Researcher: The target is a bacterial protein with a thioredoxin-like fold, and the binder is a nanobody.

Target: MEITLQYFDGCPNWQTVERRLTELISGRPDLTSKRELVATAEQAERIGFRGSPSILVDGVDPFADPNVPVGLACRVYATPAGPAGAPTTPQLREVVLGDA

Starting nanobody: EVQLVESGGGVVQPGGSLRLSCAASGFTISSYDMYWYRQAAGIERELIAAIDTDGSTEYVDSVKGRFTISRDNSENTMYLQMNSLRAEDTGLYYCARLEGRGYGGYYRMEDYLSWGQGTLVTVSS

Where do they meet?

Modeller: The site spans the target's helical P12, N13, Q15, T16, R19 and R20, and loop residues including D9, C74, V76 and P83 to G85. Numbering is sequential along each chain, not by an antibody scheme. Structures and binding changes alike are computed by a model rather than measured.

Researcher: What does L98→V do in the binder's CDR3?

Modeller: Predicted binding is weaker. Leucine rests against target P83 and A84, while the valine design cannot be placed reliably. The shorter side chain may not reach that patch.

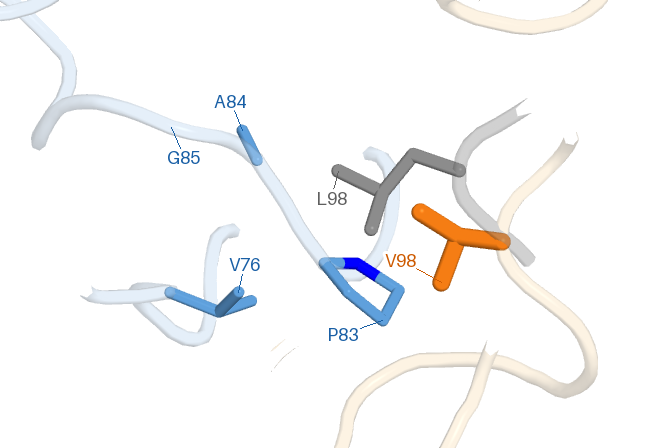
L98→V near target V76, P83, A84 and G85, with the old side chain gray, the new orange and target residues blue. Each close-up shows one of several predicted models, with close polar atoms joined by dashes; the description keeps to bonds found in a majority of the models.

Researcher: And Y35→N, in CDR1?

Modeller: The calculation disfavors it. Tyrosine hydrogen-bonds to target N13, probably across too wide a gap for asparagine, though the variant's placement is uncertain.

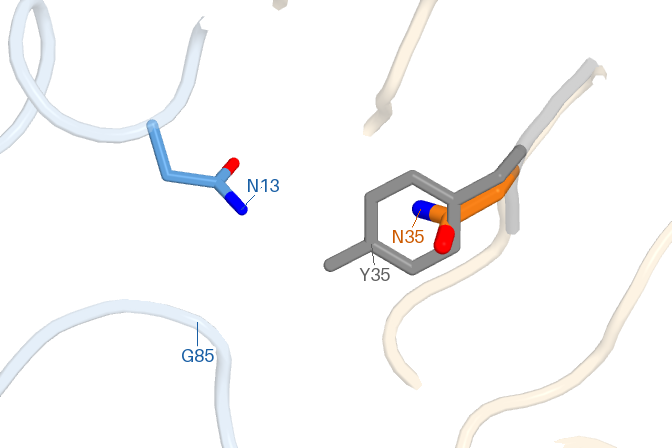
Y35→N beside target N13 and G85.

Researcher: What about E58→N, in CDR2?

Modeller: Predicted binding is far stronger, making this the best design so far. Both side chains lie against target P12 and Q15 and hydrogen-bond to T16, but a hydrogen bond replaces the salt bridge to R19. A compact, neutral amide seems to suit this spot, and N58 carries forward.

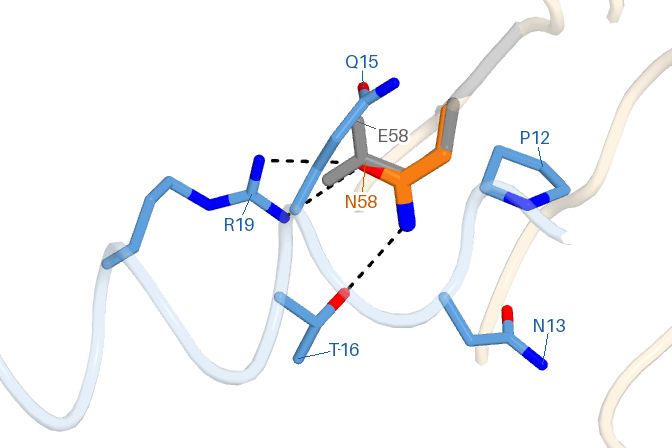
E58→N among target P12, Q15, T16 and R19.

Researcher: Suppose we add D33→F + Y59→T, in CDR1 and CDR2.

Modeller: That design is much less likely to bind, by the model. F33 touches target A84 but cannot make aspartate's hydrogen bond to the G85 backbone. T59 retains the backbone bond to target Q15. Elsewhere, binder R108 leaves target A73, and binder D52 gains a salt bridge to target R20. Neither mutation can be blamed alone.

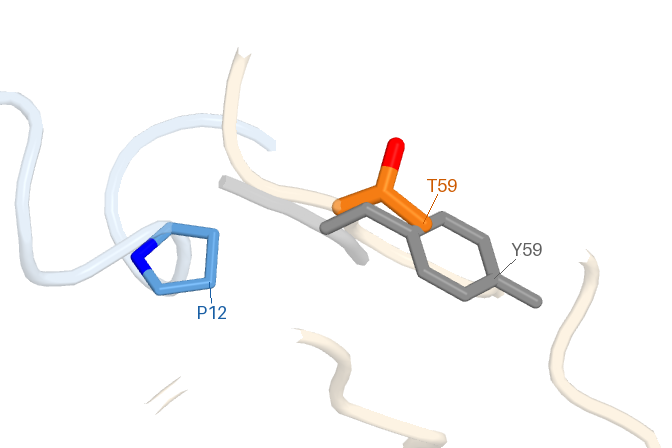
Y59→T near target P12.

Researcher: How does N58→D + Y107→M fare?

Modeller: Predicted binding weakens. D58 restores the salt bridge to target R19, so that charge pair is no guarantee of improvement. In CDR3, Y107 hydrogen-bonds to target D65 and lies along N67 to P69, whereas methionine only grazes that loop. Either mutation could be costly.

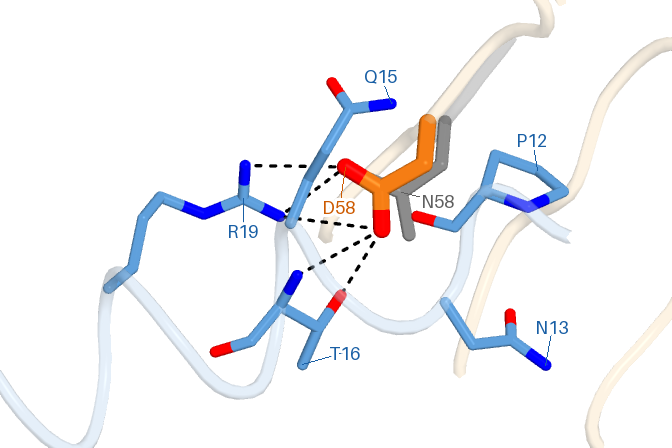
N58→D with target P12, Q15, T16 and R19.

Researcher: And N58→R + Y59→T?

Modeller: It is disfavored by the calculation. R58 keeps a hydrogen bond to target T16 but loses the one to R19, whose like charge may repel it. T59 loses the backbone bond to target Q15, and binder D33 its bond to target G85. The mutations' effects cannot be separated.

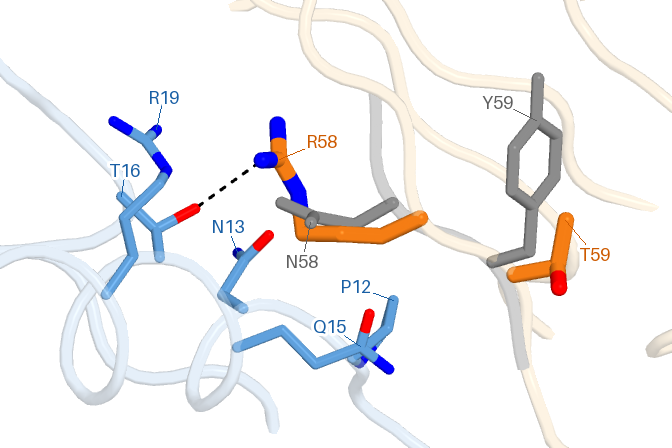
N58→R + Y59→T beside target P12, Q15, T16 and R19.

Researcher: What happens with E99→A, in CDR3?

Modeller: Predicted binding is stronger, so A99 is kept. Either residue merely brushes target P83, although binder R108 now meets target P69. The contacts do not clearly explain the gain.

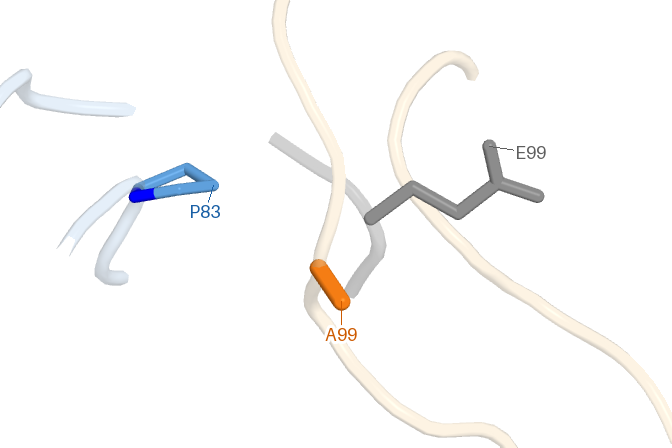
E99→A near target P83.

Researcher: From there, D52→R in CDR2?

Modeller: The calculation heavily disfavors it. Aspartate sits at the fringe of target T16 and R20, and arginine yields no dependable complex. A positive charge near R20 plausibly causes repulsion.

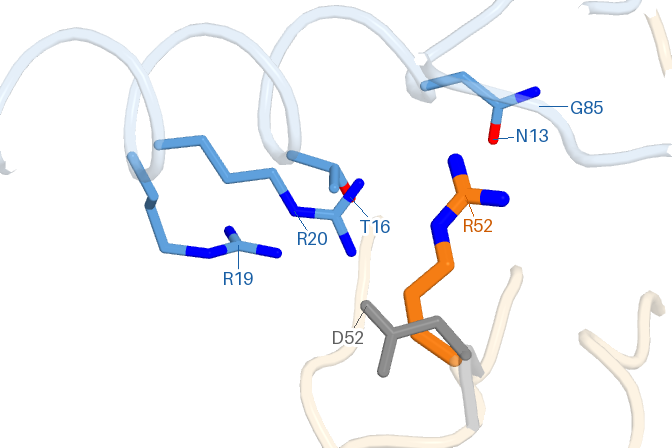
D52→R laid onto the earlier design's pose, near target T16, R19 and R20.

Researcher: What of D54→Q + M109→S, in CDR2 and CDR3?

Modeller: Predicted binding is far weaker. Q54 trades a salt bridge to target R20 for a hydrogen bond. M109 nestles against target C74 and pairs with it backbone to backbone, while serine has no lasting contact. Binder R108 also leaves target P69, though binder N58 gains a bond to target N13. Perhaps a bulky side chain at 109 steadies the backbone pairing, but both mutations may contribute.

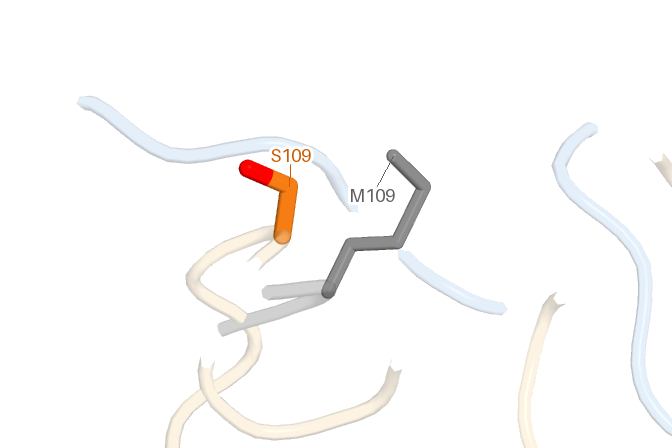
M109→S, with the old binder laid onto the new pose.

Researcher: And G100→S + Y112→P, both in CDR3?

Modeller: By the model, binding becomes much less likely, with no trustworthy arrangement emerging. G100 only skims target P83, but Y112 covers V76 and P83. Proline removes that aromatic surface, and either mutation could distort the loop by restricting its backbone.

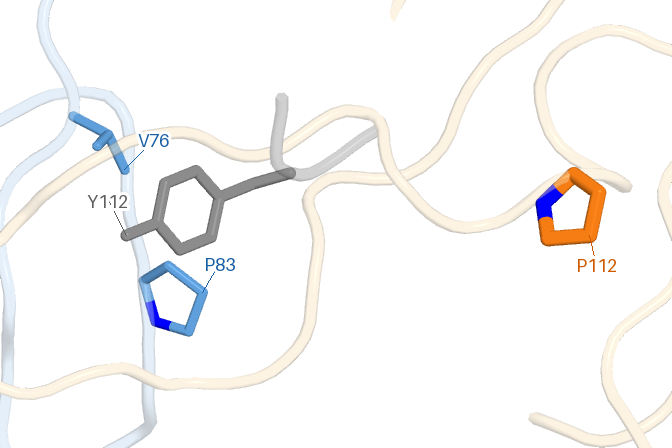
Y112→P laid onto the earlier design's pose, beside target V76 and P83.

Researcher: How about D52→K + Y112→F?

Modeller: Predicted binding is again far weaker, and the nanobody's position is unresolved. Phenylalanine preserves the ring that meets target V76 and P83, so I suspect the positive lysine near target R20, echoing D52→R. Losing the tyrosine hydroxyl may matter too.

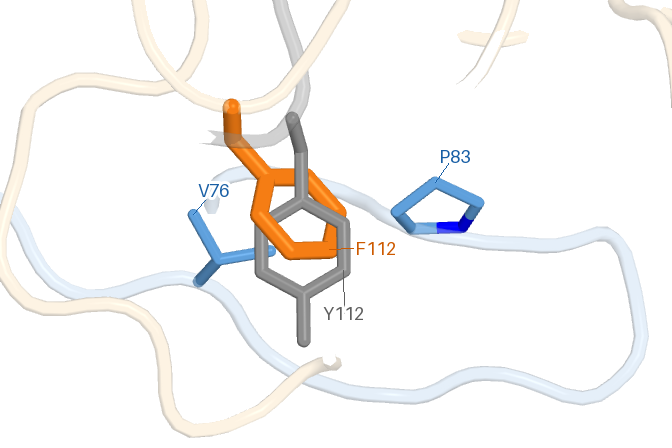
Y112→F beside target V76 and P83.

Researcher: And D52→M + S56→D, within CDR2?

Modeller: The calculation favors this pair, and it becomes the best design so far. Both original residues make only glancing contact. Now M52 fits against target N13 and G85, while D56 hydrogen-bonds to target T16 and forms a salt bridge with R19. Binder N58 also gains a bond to target N13. Added packing and complementary charge may both help.

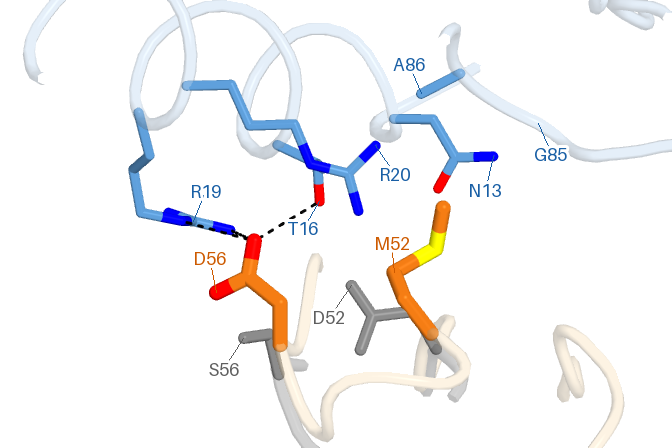
D52→M + S56→D among target N13, T16, R19 and G85.

Researcher: What does M109→L do?

Modeller: Predicted binding is about the same, so M109 stays. Leucine keeps the backbone bond and packing with target C74 and adds contact with V76. Either hydrophobic side chain appears adequate.

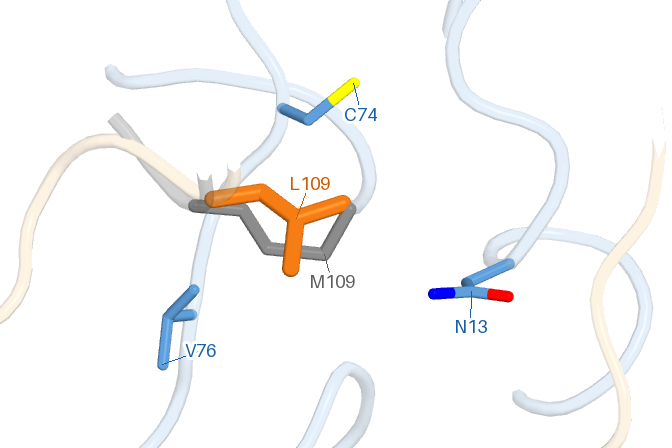
M109→L near target N13, C74 and V76.

Researcher: And N58→M?

Modeller: The model makes it less likely to bind. Methionine still lies on the helix but gives up the hydrogen bonds to target N13, T16 and R19. Binder V60 and D61 also lose contacts with target D9. Packing alone apparently cannot replace the amide's polar network.

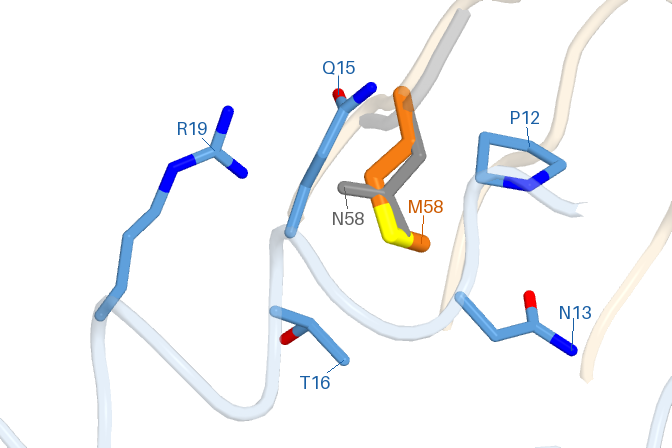
N58→M among target P12, N13, Q15, T16 and R19.

Researcher: What about A99→S?

Modeller: The calculation has no real preference, and A99 remains. Alanine hardly reaches target P83 and serine makes no consistent contact, suggesting a peripheral position.

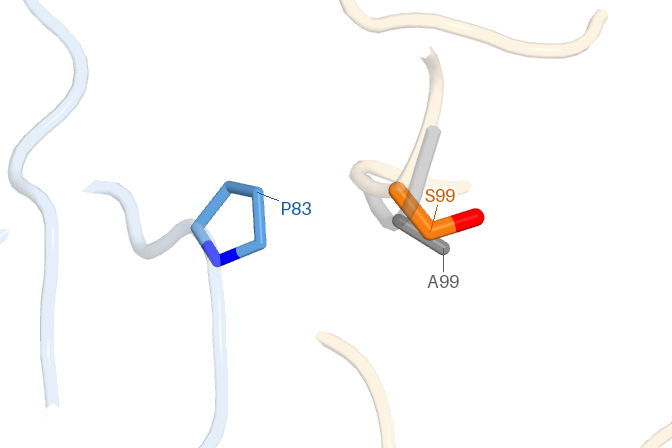
A99→S near target P83.

Researcher: And N58→F + R108→I?

Modeller: Predicted binding is much weaker, and the model settles on no convincing complex. Phenylalanine cannot reproduce asparagine's hydrogen bonds to the helix and may crowd it. Replacing R108 in CDR3 could also disturb its contact with target A73, so the cause remains open.

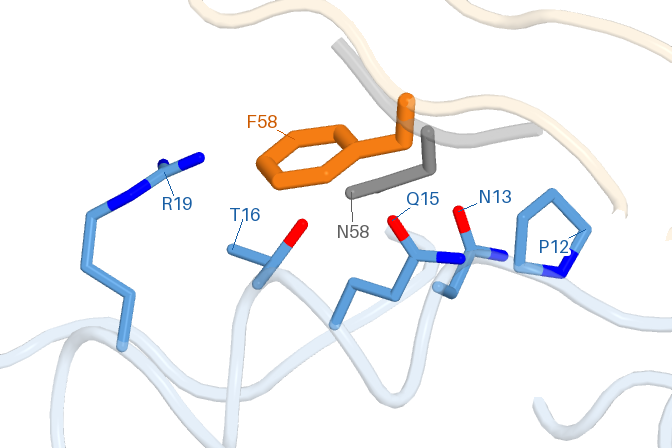
N58→F beside target P12, N13, Q15, T16 and R19.

Researcher: Which design is best overall?

Modeller: The one carrying D52→M + S56→D + E58→N + E99→A. Its interface is confidently modelled, and predicted binding is far stronger than at the start.

Its sequence: EVQLVESGGGVVQPGGSLRLSCAASGFTISSYDMYWYRQAAGIERELIAAIMTDGDTNYVDSVKGRFTISRDNSENTMYLQMNSLRAEDTGLYYCARLAGRGYGGYYRMEDYLSWGQGTLVTVSS

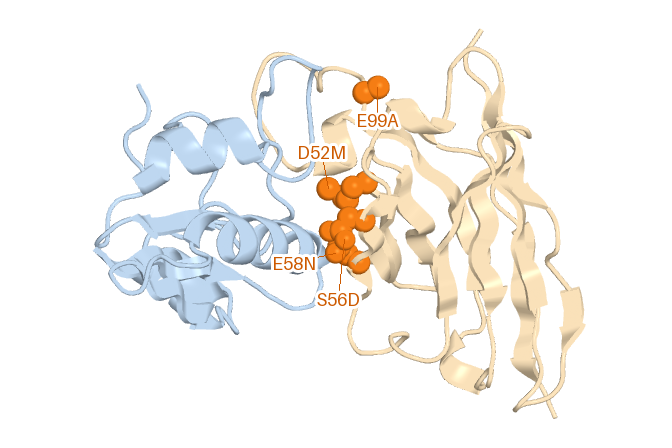
The final complex, with the target pale blue, the binder pale orange and side chains differing from the start as orange spheres.

Researcher: So what does this target want from a binder?

Modeller: At the helix, the predictions favor a small, neutral hydrogen-bonding residue at binder position 58, with asparagine preferred over glutamate and methionine in direct comparisons. They favor Y35 reaching target N13, and hydrophobic M52 together with acidic D56, which faces target R19. Binder D54 pairs with target R20 and binder D33 with the target's G85 backbone, though neither is varied alone.

Against the target's C74, V76, P83 and A84, they favor substantial hydrophobic side chains in CDR3: leucine at 98, methionine or leucine at 109, and probably tyrosine at 112. A small residue suits 99. They argue against positive charge at 52, shortening 35 or 98, and charged or bulky replacements at 58.